# An antibody Fv against a polyhydroxyalkanoic acid system family protein

A surface made largely of aliphatic side chains and glycines offers a binder few charged partners, so recognition must draw on shape and on exposed backbone. Such a site occurs on a polyhydroxyalkanoic acid system family protein from a Planctomycetales bacterium, where a glycine-rich strand and loop lie near a helical segment. All structures and binding outcomes here are computed, and none is measured.

Target sequence, possibly a single domain: MQPISIDIHHSLGKEEARRRIDAGFDKIRQQLVGGLGIMFKLDHKWNADRLELQGSGLGQRLQGYIDVFADRVTIQLELPALLAAAADAIADKVKRQSQVLLEDRNK

Starting heavy-chain and light-chain variable domains: VH: EVQLVESGGGLMRPGGSLKLSCAASGFKFKTFIMSWVRQTPEKRLEWVAYIFLTNSYTYYADTEKGRFTISRDNAKNTLYLQLSSLKIEDTAMYYCVRYDFLDKGFDYWGQGTSVTVSS VL: DIKMTQSPSSMYASLGERVTFTCKASQDVKNFLSWFQQRPGKSPKTLIYRANNLFDGVPSRFSGSGSGQDYSLTISSLEYEDMGVYFCLQDFKAPVTFGGGTKLELK

A model of the two together, with the target as the first chain:
């Protein structure tokens, strides 16, 4: 398992940040789709202000969570061995996509 | 530096068997999908097989199904291809190739090992 | 199976010329398209991945473009060491399939 930790600052407040993460989750999920049609089945569930994730595929498991705070969002992922070689690329893709979702265009 | 070094090629008669090896170094072999690709005398590239992280997940080109077996030994950082029931059309240069399915695709190729099947 | 078509099968060009190779897929490959160079007597080497990303160590005179079914590789100013055969490959869906290659020769 390869751990990834991402921390993103924002000024949206907790409710708006949560709404944007929820509405844009499919775009974050798409960062884990690769060639040959390889993809993990990825489920998610909110538990208060934490979005819990879990996925599976090809004998591998992925799990993690996104915590939403008033001034930041934190993302924790545990990558399976199949994804370990791309961990930095995954972290960058997930971070950038999440930053786009949390952008405050008028401030 | 990523290195892939194939060996085990040779001259065979039709119906023969041969086992190819690929010694890998410079990366965490056990975390990569690996593949065999061959190049015919006409210089056409043909995918042969790929193997996920363990020997439990193997996939073969339709024309090679049942005759070839891809395998790996993660302790030895070695990829294998067992060729059986060889045909003249199996004559090719056989390449070991690393596959980064999420990002870079088929990124590093070995130098190849030659298989010639003739009567 | 997704058929990959490269044309022409060979071309001649002079040093310093801009050279463009084309590759057409029988269906949309979603930019899961790579370009490889094979110099005389050598194994293939990766030039471009995911349609337009330059592989590490590849000179900046190489670039990739296109989307959907139509992709191109460009050498902005041909150099002597660029002689060889250029292949495209799709890895959007198994089985992985290759173009027939385009041989580049100097005038």
């Amino acid at each position: 398992m390869q751990p990834i930790s991402i921390d993103i600052h924002h000024s949206l407040g907790k409710e708006e940040a949560r709404r944007r993460i929820d509405a844009g989750f499919d775009k974050i999920r798409q960062q884990l789709v690769g060639g040959l049609g390889i993809m993990f089945k990825l489920d998610h569930k909110w538990n208060a202000d934490r979005l819990e994730l879990q996925g599976s595929g090809l004998g591998q498991r992925l799990q993690g969570y996104i915590d939403v705070f008033a001034d930041r969002v934190t993302i924790q992922l545990e990558l399976p061995a199949l994804l370990a070689a791309a961990a930095d690329a995954i972290a960058d893709k997930v971070k950038r996509q999440s930053q786009v979702l949390l952008e405050d265009r008028n401030k | 530096e990523v290195q892939l070094v194939e060996s085990g090629g040779g001259l065979m008669r039709p119906g023969g068997s041969l086992k190819l090896s690929c010694a890998a170094s410079g990366f965490k072999f056990k975390t990569f999908i690996m593949s065999w690709v061959r190049q015919t005398p006409e210089k056409r590239l043909e995918w042969v097989a790929y193997i996920f992280l363990t020997n439990s997940y193997t996939y073969y080109a339709d024309t090679e199904k049942g005759r070839f077996t891809i395998s790996r030994d993660n302790a030895k950082n070695t990829l294998y291809l067992q060729l059986s029931s060889l045909k003249i059309e199996d004559t090719a240069m056989y390449y070991c190739v690393r596959y980064d399915f999420l990002d870079k695709g088929f990124d590093y190729w070995g130098q190849g090992t030659s298989v010639t099947v003739s009567s | 199976d997704i058929k990959m078509t490269q044309s022409p099968s060979s071309m001649y060009a002079s040093l310093g010329e801009r050279v463009t190779f084309t590759c057409k897929a029988s269906q949309d490959v979603k930019n899961f398209l790579s370009w490889f160079q094979q110099r005389p007597g050598k194994s293939p080497k990766t030039l471009i991945y995911r349609a337009n990303n330059l592989f590490d160590g590849v000179p900046s005179r190489f670039s990739g473009s296109g989307s959907g079914q139509d992709y191109s590789l460009t050498i902005s100013s041909l150099e002597y060491e660029d002689m060889g055969v250029y292949f495209c490959l799709q890895d959007f869906k198994a089985p992985v399939t290759f173009g027939g290659g385009t041989k580049l020769e100097l005038k």

Numbering is sequential along each chain and follows no antibody scheme. In each round, a script makes several swaps in the current lead, initially the starting design.

## CDR-H2 and its neighbours

Round 1 makes heavy-chain Y57L/K104L. Y57 lies against target L58 and hydrogen-bonds to the G59 backbone, while K104, in CDR-H3, has no steady partner. The model reports unaltered binding. Leucine gives up the hydrogen bond and meets target L82 instead, perhaps an even trade, and position 104 stays unengaged.

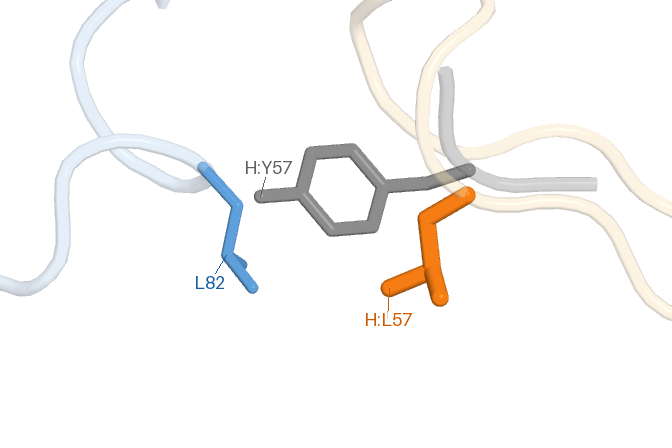
Heavy-chain Y57L near target L82, with the old side chain gray, the new one orange and target residues blue. Here and below, any dashes link polar atoms that lie close in one sampled model; the text goes by what most predictions agree on, which may be fewer bonds.

Round 2 combines heavy-chain F52H with light-chain F92S/A94S in CDR-L3. F52 covers target I38 and L58, F92 bonds through its backbone to target L36 and G37, and A94 grazes L36. The variant is predicted to lose much of its affinity, and no reliable complex emerges. All three replacements are more polar, which probably suits these greasy surroundings poorly.

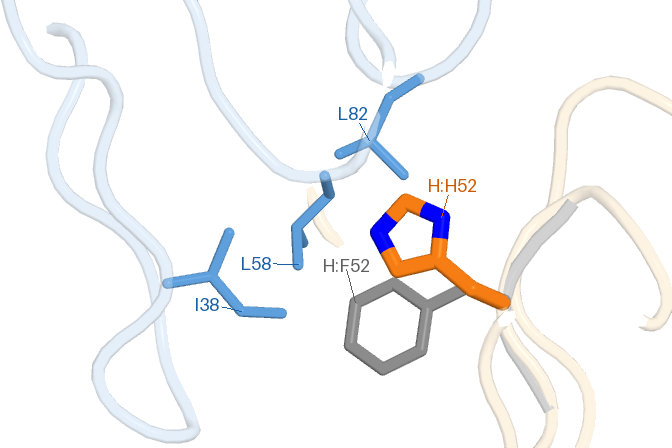
Heavy-chain F52H overlaid on the earlier pose, with target I38, L58 and L82.

Round 3 pairs heavy-chain Y57F/G105R with light-chain D91Y. Y57 touches target L58 and G59, G105 has no lasting contact, and D91 shares a backbone hydrogen bond with target L36. Against the current lead, computed binding is about the same. The pose shifts, bringing F57 to target Q60, A81 and L82, while R105 finds no partner. Y91 keeps the bond, which needs no side-chain atoms.

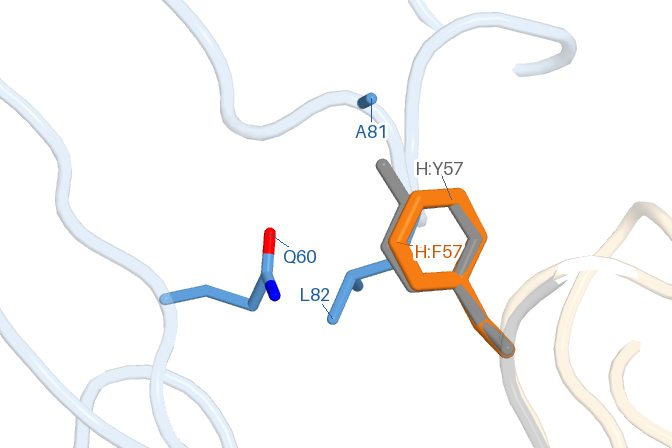
Heavy-chain Y57F with target Q60, A81 and L82.

Round 4 makes heavy-chain F32I/L53M/Y57I. F32, in CDR-H1, rests on target A85, L53 on A81 and L82, and Y57 on L58. Modelled binding is essentially unchanged. M53 reaches target A85 and A86, but neither isoleucine holds a contact, suggesting that the original rings are dispensable.

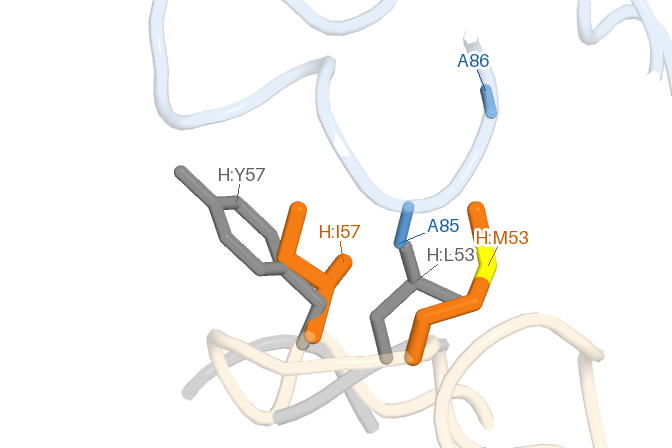
Heavy-chain L53M/Y57I with target A85 and A86.

## CDR-H3 and the light-chain loops

Round 5 joins heavy-chain F32P/L102F to light-chain R50Y. F32 touches target A85, L102 sits among target L32, A86 and I90, and R50, in CDR-L2, lies near the like charge of target K93. Predicted affinity falls sharply, and the model cannot place the binder with confidence. Any relief of repulsion may be outweighed by crowding at 102 or by proline distorting CDR-H1.

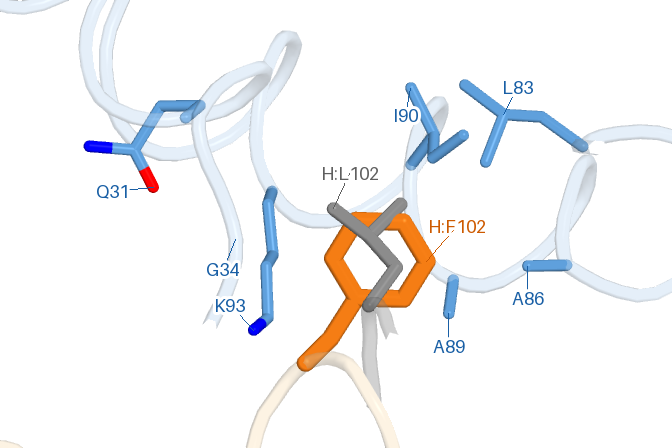
Heavy-chain L102F with nearby target residues, including A86, I90 and K93.

Round 6 tests heavy-chain Y57F/Y99K with light-chain D91F. Y57 borders target L58, while Y99 and D91 meet target L36 through side chain and backbone respectively. Computed binding is far inferior, with no dependable pose. Round 3 tolerates F57 and a ring at 91, so suspicion falls on placing lysine's charge beside the target leucine.

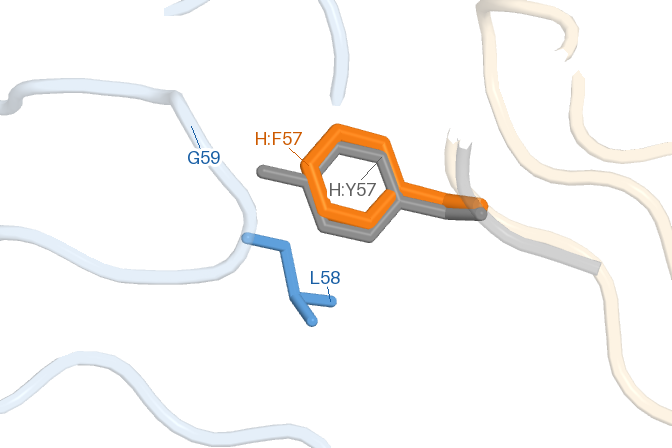
Heavy-chain Y57F overlaid on the earlier pose, with target L58 and G59.

Round 7 makes heavy-chain F52R/L102M, replacing the ring on target I38 and L58 and the leucine on target L32, A86 and I90. The model reports severely impaired binding and an uncertain placement. Arginine is an unlikely match for an aliphatic patch, although the flexible methionine may also contribute.

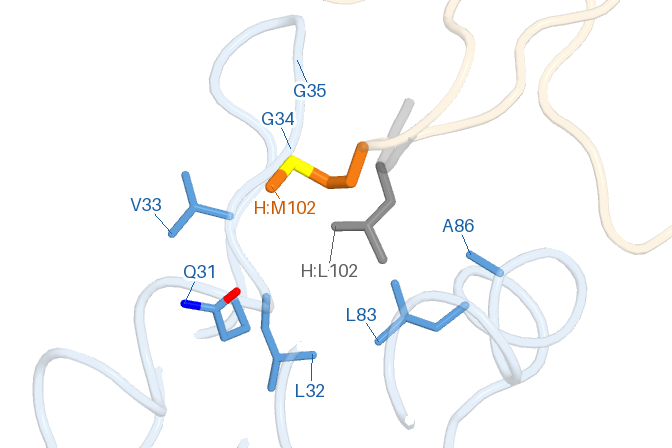
Heavy-chain L102M overlaid on the earlier pose, with target residues including L32, L83 and A86.

Round 8 combines heavy-chain Y57P, at the contact with target L58 and G59, and light-chain F92Y, at the backbone bonds to target L36 and G37. The variant is expected to keep the lead's affinity. P57 has no steady contact, while Y92 loses the L36 bond, keeps the G37 bond and reaches target M39. Position 57 again appears permissive.

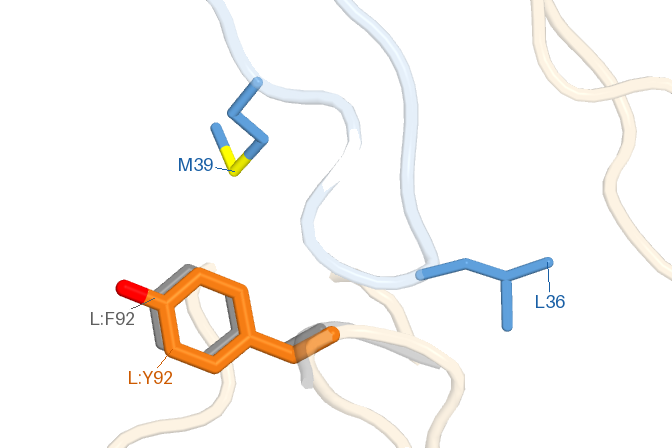
Light-chain F92Y with target L36 and M39.

Round 9 pairs heavy-chain Y99V with light-chain D91Q, both at residues touching target L36. Predicted binding is much weaker, and no trustworthy complex forms. Valine may be too short to cover L36 as tyrosine does, but this round and round 6 both alter position 91 as well, leaving the cause open.

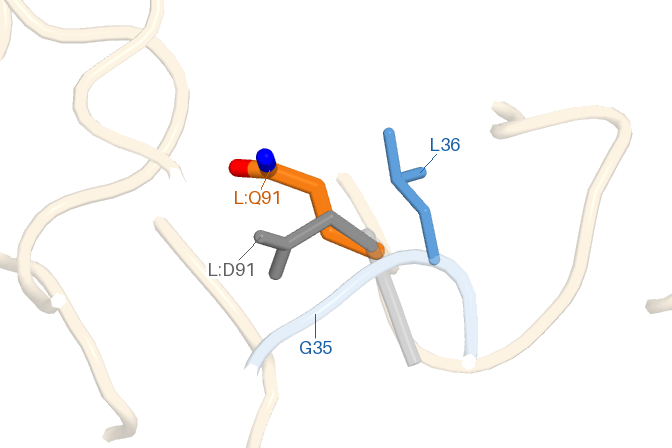
Light-chain D91Q overlaid on the earlier pose, with target G35 and L36.

Round 10 makes light-chain D91Y/V96L. D91 bonds to the target L36 backbone, and V96 only brushes that residue. Modelled binding is heavily impaired, without a credible pose. Since Y91 is tolerated in round 3, the larger leucine, alone or together with the tyrosine, may crowd the space around L36.

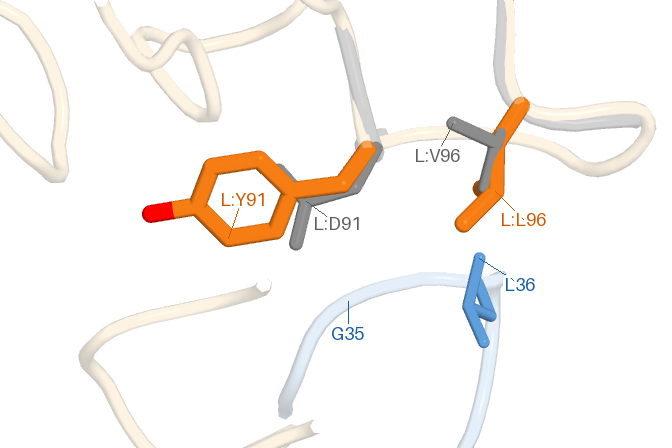
Light-chain D91Y/V96L overlaid on the earlier pose, with target G35 and L36.

## The rim of the site and target L36

Round 11 makes heavy-chain T31P/Y57L. T31, in CDR-H1, skims target A81, L82 and A85, and Y57 contacts L58 and G59. The variant is predicted to gain affinity and becomes the current lead. P31 settles on target A86, heavy-chain F52 and L53 reach target L83, and L57 retains only a faint contact with L58. Proline may brace the loop against the helical segment. The neutral result with Y57L in round 1 supports that reading without isolating it.

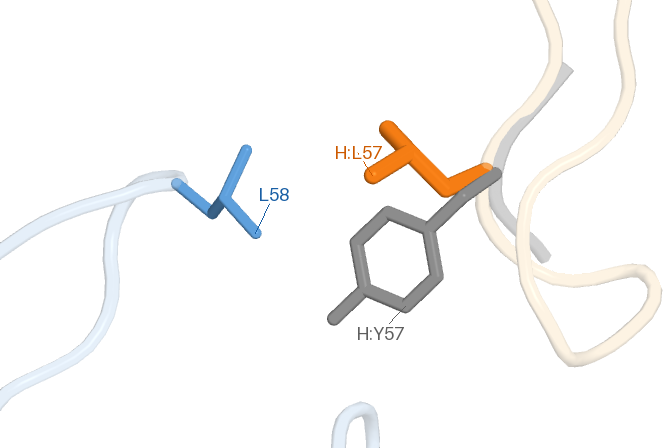
Heavy-chain Y57L with target L58.

Round 12 joins heavy-chain K104L, at a position lacking a stable partner, to light-chain A94V, at the edge of target L36. Computed binding is superior, and both swaps carry forward. V94 and heavy-chain F106 now press on L36, and heavy-chain D103 forms a salt bridge with target K93. L104 remains unengaged, and light-chain F92 loses its bond to L36. Fuller burial of that leucine and the new charge pair plausibly outweigh the lost contacts.

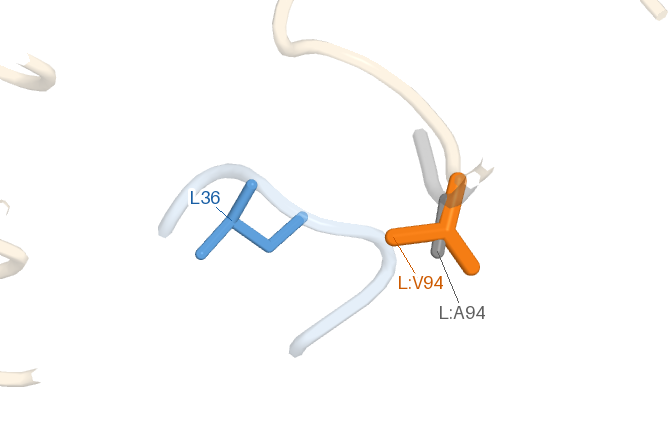
Light-chain A94V with target L36.

Round 13 combines heavy-chain D103Y with light-chain F32N. D103 pairs with target K93, and F32, in CDR-L1, lies over target G34 and G35. The model reports greatly impaired binding and no settled pose. Tyrosine cannot supply the negative charge, and asparagine lacks a broad ring to cover the glycines, so either change could be responsible.

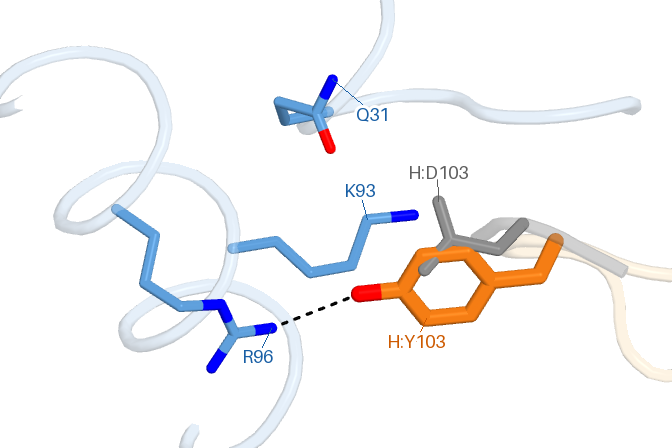
Heavy-chain D103Y with target Q31, K93 and R96.

Round 14 tests heavy-chain T58S with light-chain N52S/D91Y. Only D91 has a steady contact, its backbone bond to target L36. Affinity is predicted to rise, and this variant takes over as the lead. Y91 preserves the bond, neither serine engages the target, and heavy-chain L102 and L104 pick up target K93 and G34 respectively. The effect may be indirect, since contacts at the swapped positions do not explain it.

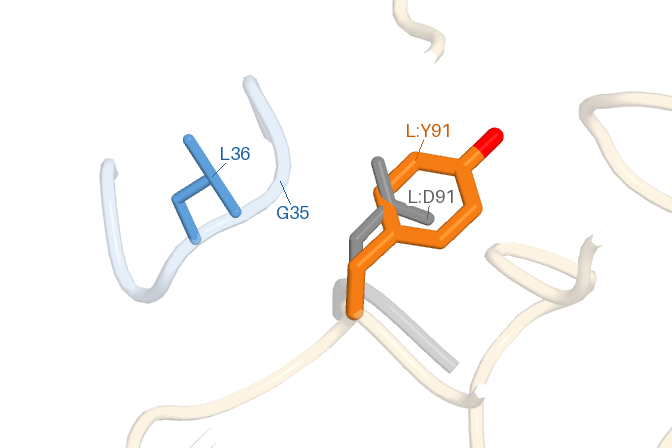
Light-chain D91Y with target G35 and L36.

## The face toward the target helices

Round 15 pairs heavy-chain L102F with light-chain Y91E. L102 now lies against target A89, I90 and K93 and hydrogen-bonds to K93 through backbone, while Y91 bonds to target L36. Modelled binding is far inferior, and the pose is unresolved. As in round 5, phenylalanine may fit the helix poorly, though glutamate also brings charge near L36.

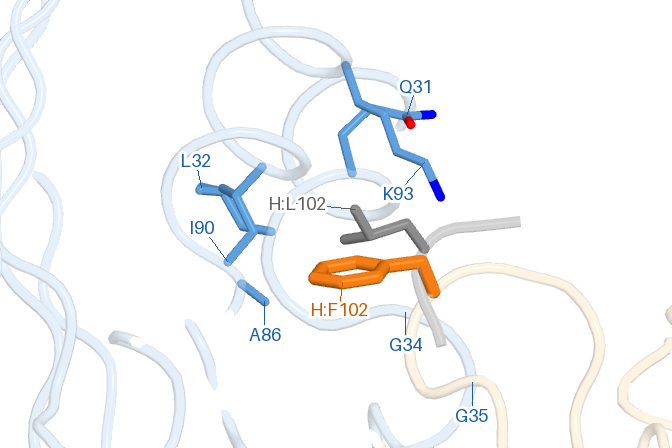
Heavy-chain L102F with target residues including A86, I90 and K93.

Round 16 combines heavy-chain F101S with light-chain K93R. F101 covers target L83 and A86, whereas the light-chain lysine only grazes target G37. The prediction is a large loss of binding, with no convincing complex. Removing the ring probably leaves a hydrophobic gap, a more drastic change than exchanging one positive residue for another.

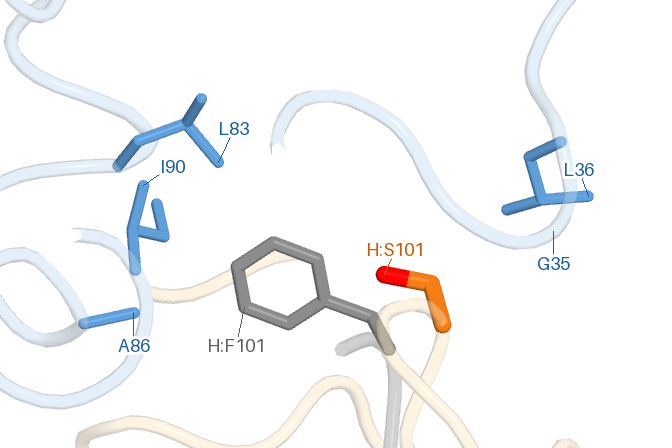
Heavy-chain F101S with target G35, L36, L83, A86 and I90.

Round 17 makes heavy-chain L53F/F101H. L53 touches target L83, A85 and A86, and F101 shares L83 and A86. Expected affinity drops steeply, and the binder cannot be reliably positioned. Histidine is smaller and more polar than the ring it replaces, while phenylalanine at 53 may be too bulky where leucine and methionine fit.

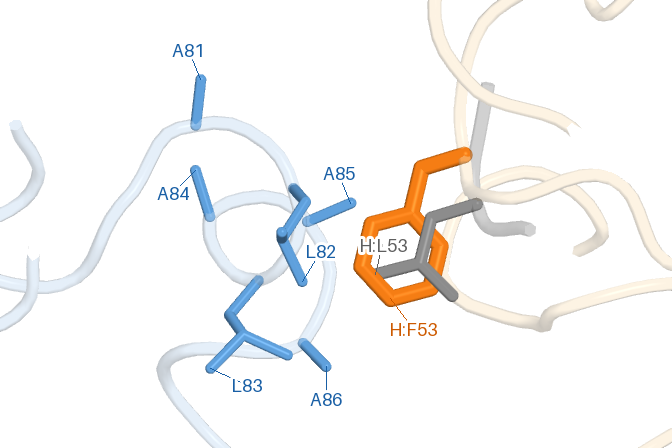
Heavy-chain L53F with target A81 through A86.

Round 18 makes heavy-chain Y50I/F101M. Y50, in CDR-H2, both covers target L36 and hydrogen-bonds to its backbone, and F101 spans target L83 and A86. Computed binding is far inferior. I50 still touches L36 but cannot form the bond, M101 keeps only L83, and heavy-chain F52, L53 and L104 also shed contacts. Hydrophobicity alone appears insufficient to replace this aromatic pair.

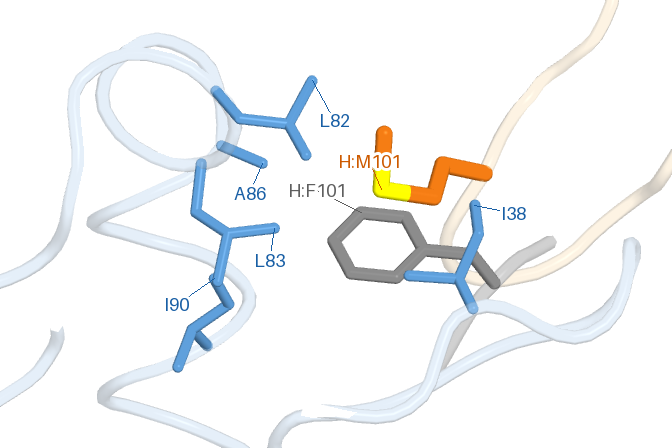
Heavy-chain F101M with target I38, L82, L83, A86 and I90.

## The interface as a whole

The best design comes from round 14 and carries heavy-chain T31P/Y57L/T58S/K104L with light-chain N52S/D91Y/A94V. It is predicted to bind far better than the starting design, with moderate confidence in the modelled interface.

Final sequences: VH: EVQLVESGGGLMRPGGSLKLSCAASGFKFKPFIMSWVRQTPEKRLEWVAYIFLTNSLSYYADTEKGRFTISRDNAKNTLYLQLSSLKIEDTAMYYCVRYDFLDLGFDYWGQGTSVTVSS VL: DIKMTQSPSSMYASLGERVTFTCKASQDVKNFLSWFQQRPGKSPKTLIYRASNLFDGVPSRFSGSGSGQDYSLTISSLEYEDMGVYFCLQYFKVPVTFGGGTKLELK

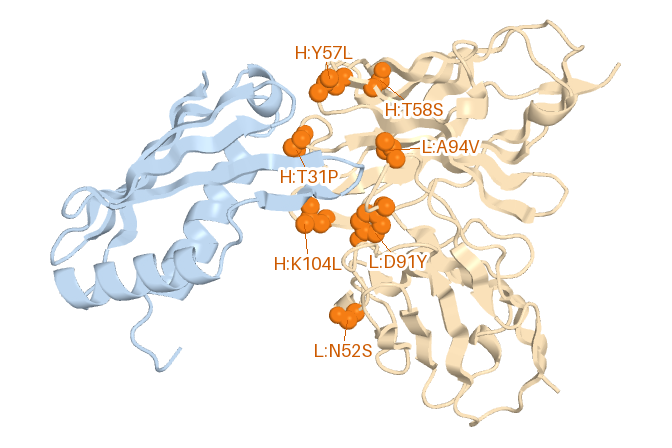
The final complex, with the target pale blue, the binder pale orange and side chains that differ from the start as orange spheres.

Because no swap is tested alone, preferences at single positions remain inferences. The predictions favor enclosing target L36 with heavy-chain I33, Y50, Y99 and F106 and light-chain V94. They also favor hydrogen bonds to the surrounding target backbone, from the heavy-chain tyrosines at 50 and 99 and the light-chain backbone at 91 and 92. The ring of light-chain F32 covers the target glycines.

On the remaining hydrophobic surface, they favor phenylalanine at heavy-chain 52 and 101, aliphatic side chains at 53 and 102, and proline at 31. Heavy-chain D103 complements target K93, while heavy-chain 57 accepts varied nonpolar residues. The changes to avoid, on these predictions, are polar or charged replacements for the central rings, loss of the ring at heavy-chain 50, 99 or 101, and added bulk at heavy-chain 53 and 102 or light-chain 96.